# Mutating a helical minibinder against a bacterial hydrolase

The target was a hydrolase from Pseudomonadota, possibly one domain of a larger protein: MLSGRRLDLINPSPFDIEIEDIAHGLAFQARWNGQTLGKFSFSVADHSILVQEIFKLKNPHFEKKWYLTALLHDSPEYVIGDMISPVKAIIGNEYKILEQTLLETIHIRFGLPAKTPKAIKEEIKRADKRAAWVEATQIAGFTEAEANKLFLKPSSIVMDSIKIKLTDPLKSKQEFLNVYELIC

The starting design was a 69-residue minibinder: QHSRAVREMRLLFRAMRRLIAAGKMSRKIYKKYIKLLRELYRRLSGEDKKEIVKEYQKVAEEYRRAIRQ

Structure prediction before any mutation:
Amino acid sequence: MLSGRRLDLINPSPFDIEIEDIAHGLAFQARWNGQTLGKFSFSVADHSILVQEIFKLKNPHFEKKWYLTALLHDSPEYVIGDMISPVKAIIGNEYKILEQTLLETIHIRFGLPAKTPKAIKEEIKRADKRAAWVEATQIAGFTEAEANKLFLKPSSIVMDSIKIKLTDPLKSKQEFLNVYELIC
Amino acid sequence: QHSRAVREMRLLFRAMRRLIAAGKMSRKIYKKYIKLLRELYRRLSGEDKKEIVKEYQKVAEEYRRAIRQ
């Protein structure tokens, strides 16, 4: 890790997990393979913030712990990154087990239930698809027709509330940490 | 050696829970405890690691609930 903290990928320790390392790792991971419109790429940290914002807009009366869960939903990527699809297919079930184990450990580190309740997972998954739709149409060059086939179009209320800004990675890291601090 | 590290971690958990219950666990103090737990955890057997994580989960949840106010 950039921080000098070592994390065992097979048996991760919650005591090796810090929010600053997550924020940094996600801020330097590009969405869409960096193939977005604009000066800077859109990071996994930016995506995580967007997912949390959409989730909160759709569920304004949820407990703050579920907003934190939404913010952290892609957090394992700070360690394992975004593997290309052929590699994921070869590894298959073992990759999913590794990712789930790390996510549960991250949840434990931050005082969340290790496993997310099904209803909350489904709401996060919907928010993730809505975030991807907004990203695809605003910065990744998809038409709405193309995005409708692959993702979930958000409501007009959500769309009116959301405007993607592309920022440098260090600013994205700080914004991720700011959102974390507001929830906690 | 392993049993010493387990006992020390449990003492830290008890201290943390007392500070949390008294409203005296700041984020800075919490981070210091995590740093100590990190070093002790590395000394544990695999079986002890699983048990300790279950015990920590209770402490972490109590802390999260306390700071949301």
């Amino acid at each position: 890790m950039l921080s000098g903290r070592r994390l065992d990928l097979i048996n991760p320790s919650p005591f090796d997990i810090e929010i600053e390392d997550i924020a940094h790792g996600l801020a330097f991971q590009a969405r869409w393979n960096g193939q977005t419109l604009g000066k800077f790429s859109f990071s996994v940290a930016d995506h995580s913030i967007l997912v949390q914002e959409i989730f909160k807009l759709k569920n304004p009366h949820f407990e703050k712990k579920w907003y934190l869960t939404a913010l952290l939903h892609d957090s394992p990527e700070y360690v394992i990154g975004d593997m290309i699809s052929p590699v994921k297919a070869i590894i298959g079930n073992e990759y999913k087990i590794l990712e789930q184990t790390l996510l549960e450990t991250i949840h434990i580190r931050f005082g969340l239930p290790a496993k997310t309740p099904k209803a909350i997972k489904e709401e996060i998954k919907r928010a993730d698809k809505r975030a991807a739709w907004v990203e695809a149409t605003q910065i990744a060059g998809f038409t709405e027709a193309e995005a409708n086939k692959l993702f979930l179009k958000p409501s007009s209320i959500v769309m009116d509330s959301i405007k993607i800004k592309l920022t440098d990675p260090l600013k994205s890291k700080q914004e991720f940490l700011n959102v974390y601090e507001l929830i906690c | 050696q392993h049993s010493r590290a387990v006992r020390e971690m449990r003492l830290l958990f008890r201290a943390m829970r007392r500070l949390i219950a008294a409203g005296k666990m700041s984020r800075k103090i919490y981070k210091k405890y995590i740093k100590l737990l990190r070093e002790l955890y590395r000394r544990l057997s695999g079986e002890d690691k699983k048990e300790i994580v279950k015990e920590y989960q209770k402490v972490a949840e109590e802390y999260r609930r306390a700071i949301r106010q």

The site on the target included a nonpolar patch formed by P14, F15 and I108, next to R109 and the loop carrying G111. To one side lay the acidic D16, E18 and E20, and the site also took in E181 and C184 at the end of the target chain. The binder faced this surface mainly with its second and third helices.

The structures described here were predictions, and every effect on binding was judged by computation, not measured. Each trial made one mutation in the baseline, the best design up to that point.

## The target's C-terminus and nonpolar patch

The first trial, R27N, sent computed binding sharply down. In the starting design, R27 on helix 2 formed a salt bridge with target E181 and a hydrogen bond to the backbone of target C184. Asparagine is neutral and much shorter, so it probably could neither reach these partners nor complement the acid. The variant had no reliable predicted placement on the target, and the starting design remained the baseline.

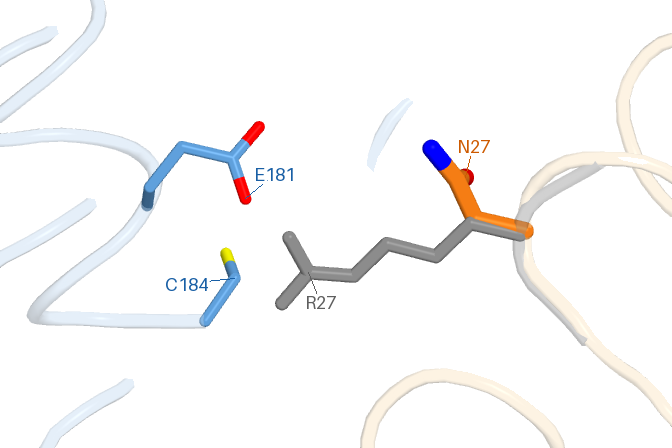
R27N laid onto the earlier pose near target E181 and C184, with the old side chain in gray, the new one in orange and target residues in blue. Throughout, dashed lines are the polar contacts of just the one model drawn; only those that persist from model to model count as bonds in the text.

With Y56F, computed binding went up. Y56 on helix 3 had rested against target P14, F15, I108 and R109, and had made a hydrogen bond to the R109 backbone. Phenylalanine, which lacks only the hydroxyl, kept the contacts with P14, F15 and I108 and lost those with R109. A hydrogen bond has to repay the cost of pulling its polar groups out of water, and this one may not have done so. Y56F became the baseline.

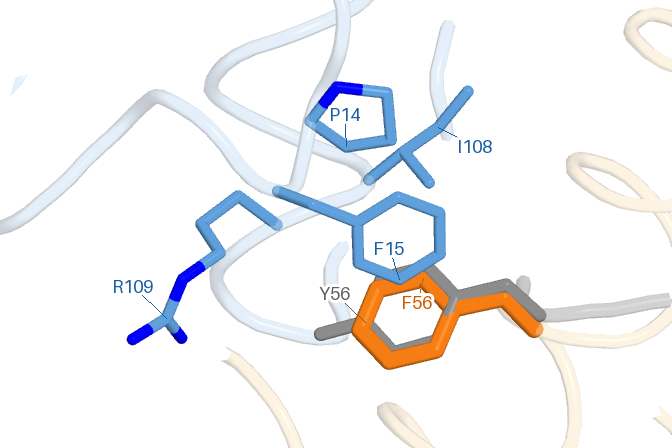
Y56F among target P14, F15, I108 and R109.

## Along helix 2

I34D lowered computed binding steeply and was discarded. I34 had lain against target F15 and R109, whereas the aspartate variant could not be positioned with confidence. An acid near an arginine might look attractive, but this one replaced a hydrocarbon side chain beside a phenyl ring, where shielding a charge from water was likely to be costly.

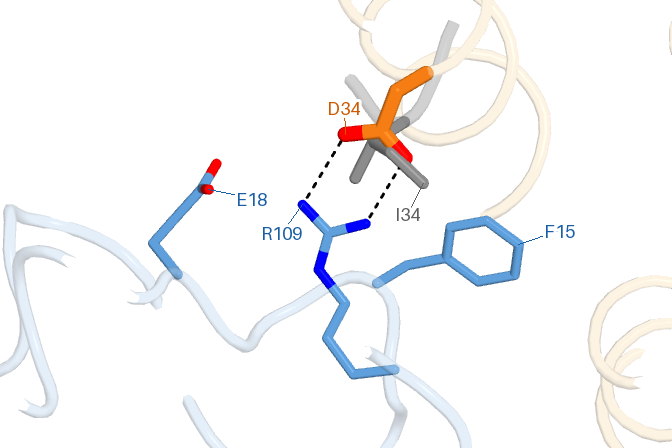
I34D beside target F15, E18 and R109.

Computed binding also fell a long way with R42P. Although R42 had formed a salt bridge with target D16 in the starting design, it had no consistent partner in this baseline, so a lost contact was an unlikely explanation. Proline lacks the backbone NH used in helical hydrogen bonding and may have distorted helix 2. No dependable complex was predicted, and arginine stayed.

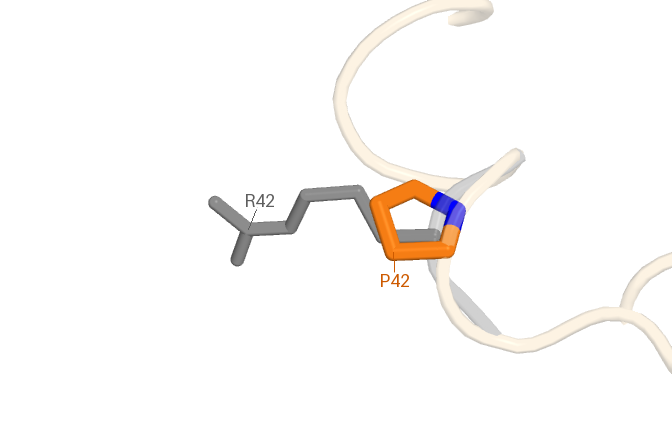
R42P laid onto the earlier pose, with no target residue close enough to be drawn.

The next trial, Y30N, brought computed binding down and was not kept. Both the tyrosine and the asparagine only grazed target R109. Elsewhere, binder R42 came close to target R6, pairing two positive charges. That repulsion may have contributed, or the large ring may have supported the binder's own fold, but the contacts at position 30 did not explain the loss.

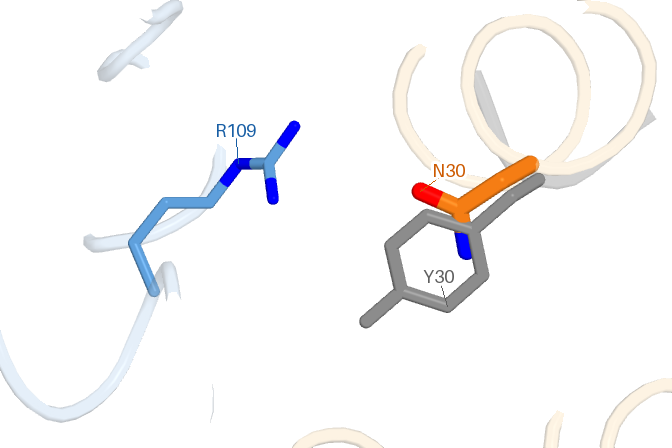
Y30N next to target R109.

## Helix 3 and the acidic rim

F56L produced a large drop in computed binding, so phenylalanine was retained. Its ring had spanned target P14, F15 and I108, and with leucine in its place the binding arrangement became uncertain. Leucine is also hydrophobic, but it is smaller and has no flat face. The result suggested that shape mattered here as well as nonpolar character.

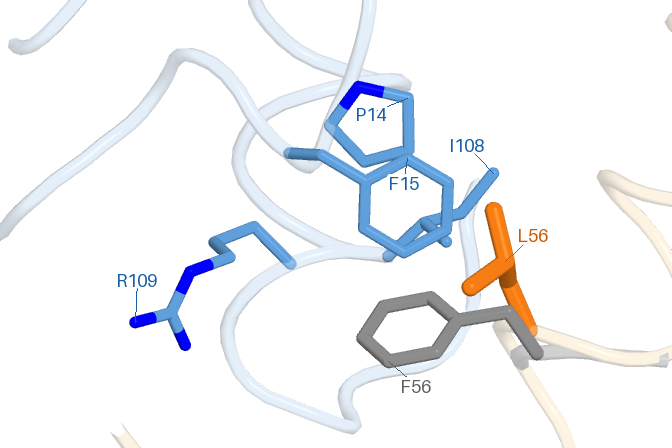
F56L laid onto the earlier pose among target P14, F15, I108 and R109.

When A60N was tried, computed binding went far down. A60, one turn along helix 3 from F56, made only light contact with target I108, R109 and G111. Light contact need not mean spare room, since an alanine can mark where two surfaces approach closely. The larger, polar asparagine may have crowded that spot. It gave no trustworthy model of the complex and was set aside.

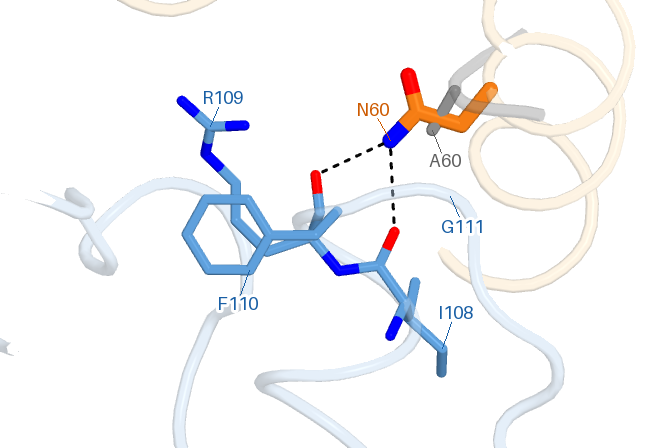
A60N facing target I108, R109, F110 and G111.

K31L left computed binding about where it was. K31 on helix 2 had formed a salt bridge with target E20, while leucine merely brushed target E18 and R109. Salt bridges at an exposed rim often contribute little, because water and ions compete for both charges, and this one appeared dispensable. With no gain from the exchange, the baseline kept its lysine.

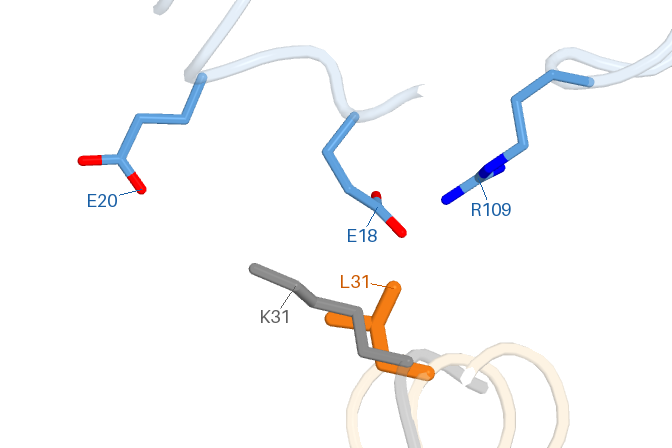
K31L near target E18, E20 and R109.

Under F56M, computed binding dropped heavily. Methionine is long and flexible and can adapt to many nonpolar pockets, yet replacing the ring that met target P14, F15 and I108 left the complex without a well-defined arrangement. F56 stayed. Tyrosine and phenylalanine had both supported a predicted interface, while leucine and methionine had not, which pointed to a preference for an aromatic ring.

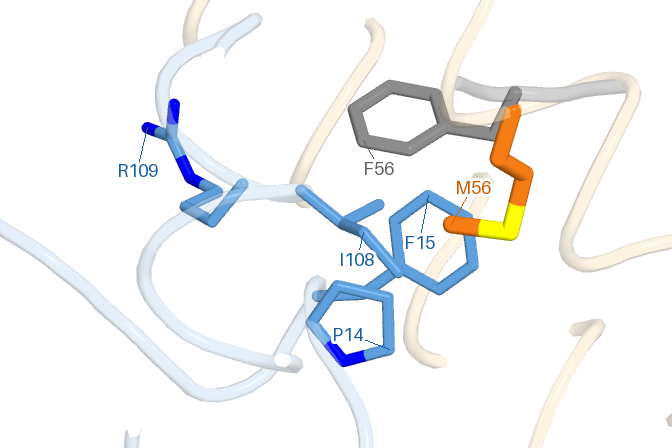
F56M laid onto the earlier pose beside target P14, F15, I108 and R109.

A60Q took computed binding down by a wide margin. Glutamine has more reach and freedom than asparagine, but it too yielded no credible placement when it replaced the methyl group near target I108, R109 and G111. Alanine was kept. Both replacements added bulk and polarity together, so a tight fit was a plausible reading, although the two properties were not separated.

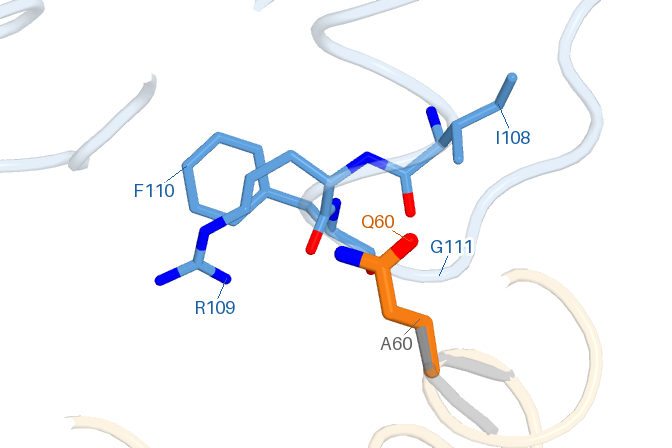
A60Q laid onto the earlier pose near target I108, R109, F110 and G111.

## The borders of the interface

Computed binding was essentially unchanged by I67M, which was not carried forward. I67, near the end of helix 3, had leaned on target C184, whereas methionine found no lasting contact. Binder R42 again approached the positively charged target R6. Since the variant held level despite both changes, the contact with C184 seemed a minor one.

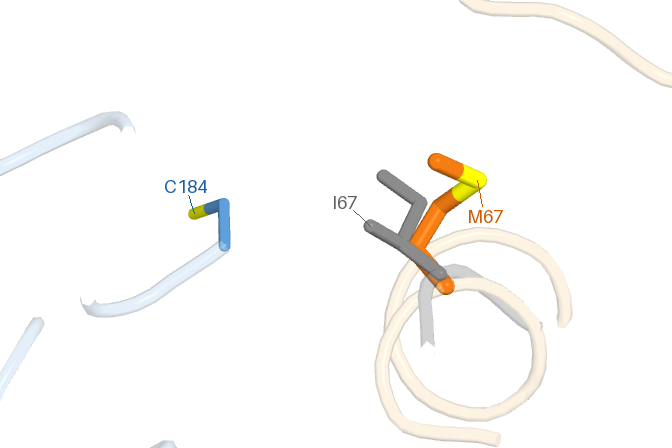
I67M near target C184.

Y41F caused a steep fall in computed binding. Y41 on helix 2 had sat against target S13 and F15, and without its hydroxyl the binder could no longer be placed reliably. The same chemical change had helped at position 56, a reminder that a substitution's effect depends on its surroundings. The hydroxyl may have suited the polar border near S13, but no hydrogen bond to the target was identified, so the size of the loss went unexplained. Tyrosine remained.

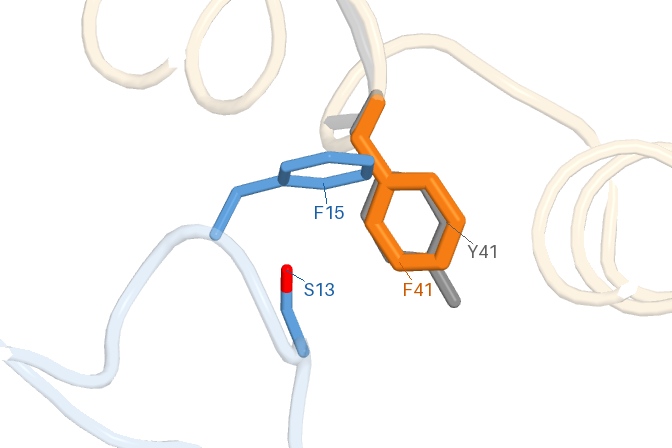
Y41F laid onto the earlier pose beside target S13 and F15.

R68A raised computed binding. R68, at the tip of helix 3, had no regular contact with the target, and alanine just skimmed target K64. Farther back on the helix, binder I52 now rested against target F15. Removing a positive charge near K64 may have eased repulsion and let the helix settle differently, though this was only an inference. The baseline now carried Y56F/R68A.

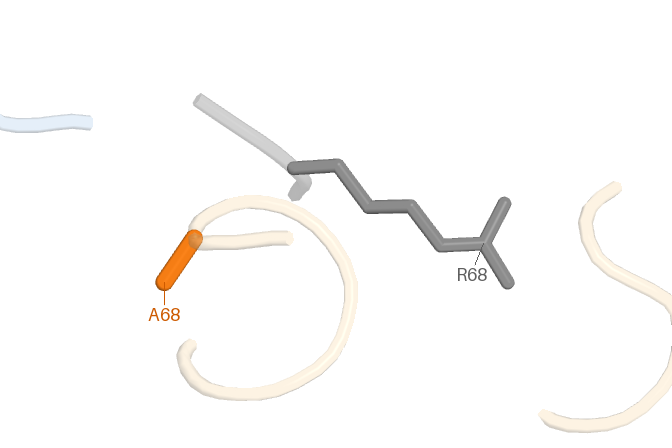
R68A, with no target residue close enough to be drawn.

Following R64V, computed binding went down. Binder R64 had lain along target K65 and G111 and donated a hydrogen bond to the G111 backbone, although its charge was close to that of K65. Valine removed the like-charge pairing but retained only the packing against G111. Binder R27 gained packing and a backbone hydrogen bond with target E181, without making up the difference. The arginine's reach and hydrogen bond apparently outweighed its repulsion, and it was kept.

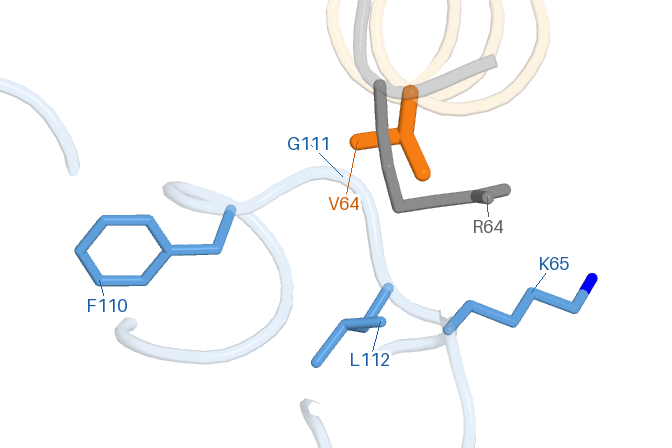
R64V beside target K65, F110, G111 and L112.

## In and around the nonpolar patch

V53D drove computed binding far down and was rejected. V53 on helix 3 had nestled against target P14 and I108, neither of which offers a side chain able to pair with a charge. Aspartate would probably have given up its water for nothing in return, and it is also a poor helix former. The prediction settled on no convincing complex.

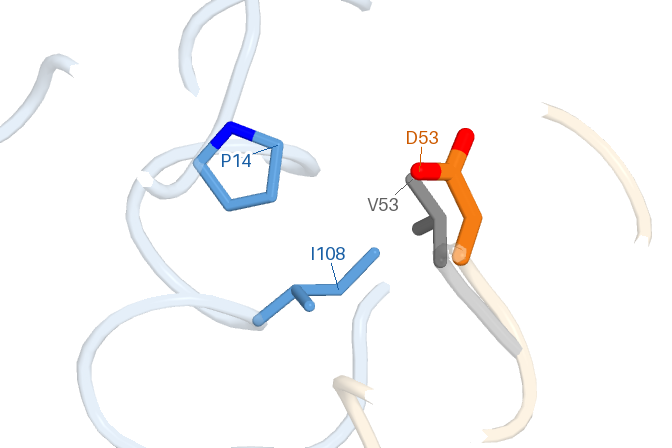
V53D laid onto the earlier pose against target P14 and I108.

For I34V, computed binding declined sharply, and isoleucine stayed. Valine on helix 2 still touched target F15 and R109, and binder R27 gained packing against target E181, so the contacts alone did not account for the drop. Being one carbon smaller, valine may have filled the space less snugly. Taken with I34D, this suggested that the position needed both nonpolar character and sufficient size.

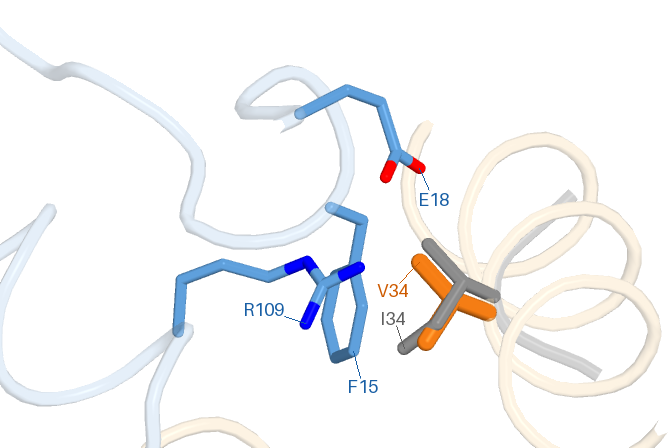
I34V beside target F15, E18 and R109.

L36K sent computed binding up by a large margin. Neither leucine nor lysine at this helix 2 position made sustained contact with the target, so no direct interaction explained the gain. Lysine might have suited a solvent-exposed position better, or acted at a distance on the target's acidic residues, but neither idea was tested. The mutation was kept.

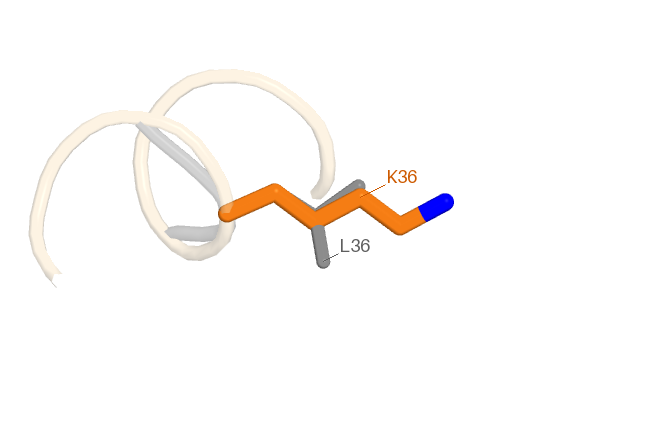
L36K, with no target residue close enough to be drawn.

## What the target wants from a binder

The best design carried L36K/Y56F/R68A. Its computed binding was far above that of the starting design, and its interface was predicted with confidence.

Its sequence was: QHSRAVREMRLLFRAMRRLIAAGKMSRKIYKKYIKKLRELYRRLSGEDKKEIVKEFQKVAEEYRRAIAQ

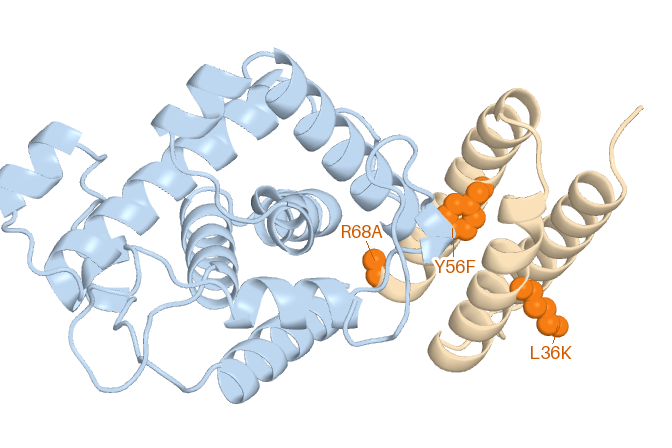
The final complex, with the target in pale blue, the binder in pale orange and the side chains that differ from the start as orange spheres.

Above all, the predictions favored close, largely nonpolar packing around target P14, F15 and I108. In the final model, binder M9, I34, L37, R38, Y41, I52 and F56 surrounded F15, while V53 and F56 met P14 and I108, and Q57 also touched I108. Among the residues tried, the preferred ones were phenylalanine at 56, isoleucine at 34, tyrosine at 41, valine at 53 and the small alanine at 60. M9, L37, R38, I52 and Q57 were never mutated, so their roles rested on modelled contacts alone.

Around that patch, the predictions favored long basic side chains at particular spots: binder R27 opposite target E181, and binder R64 reaching the backbone of target G111. Binder R38 and R42 paired with target D16, and R38 also with target E18. Binder positions 31 and 67 tolerated the replacements tried. Lysine at 36 and alanine at 68 were favored despite little or no target contact, which made positions outside the main interface worth attention.

The predictions argued against acids at binder positions 34 and 53, a smaller side chain at 34, nonaromatic replacements at 56 and larger polar residues at 60. They also disfavored proline at 42, removal of the Y41 hydroxyl, and shorter neutral residues in place of R27, Y30 or R64.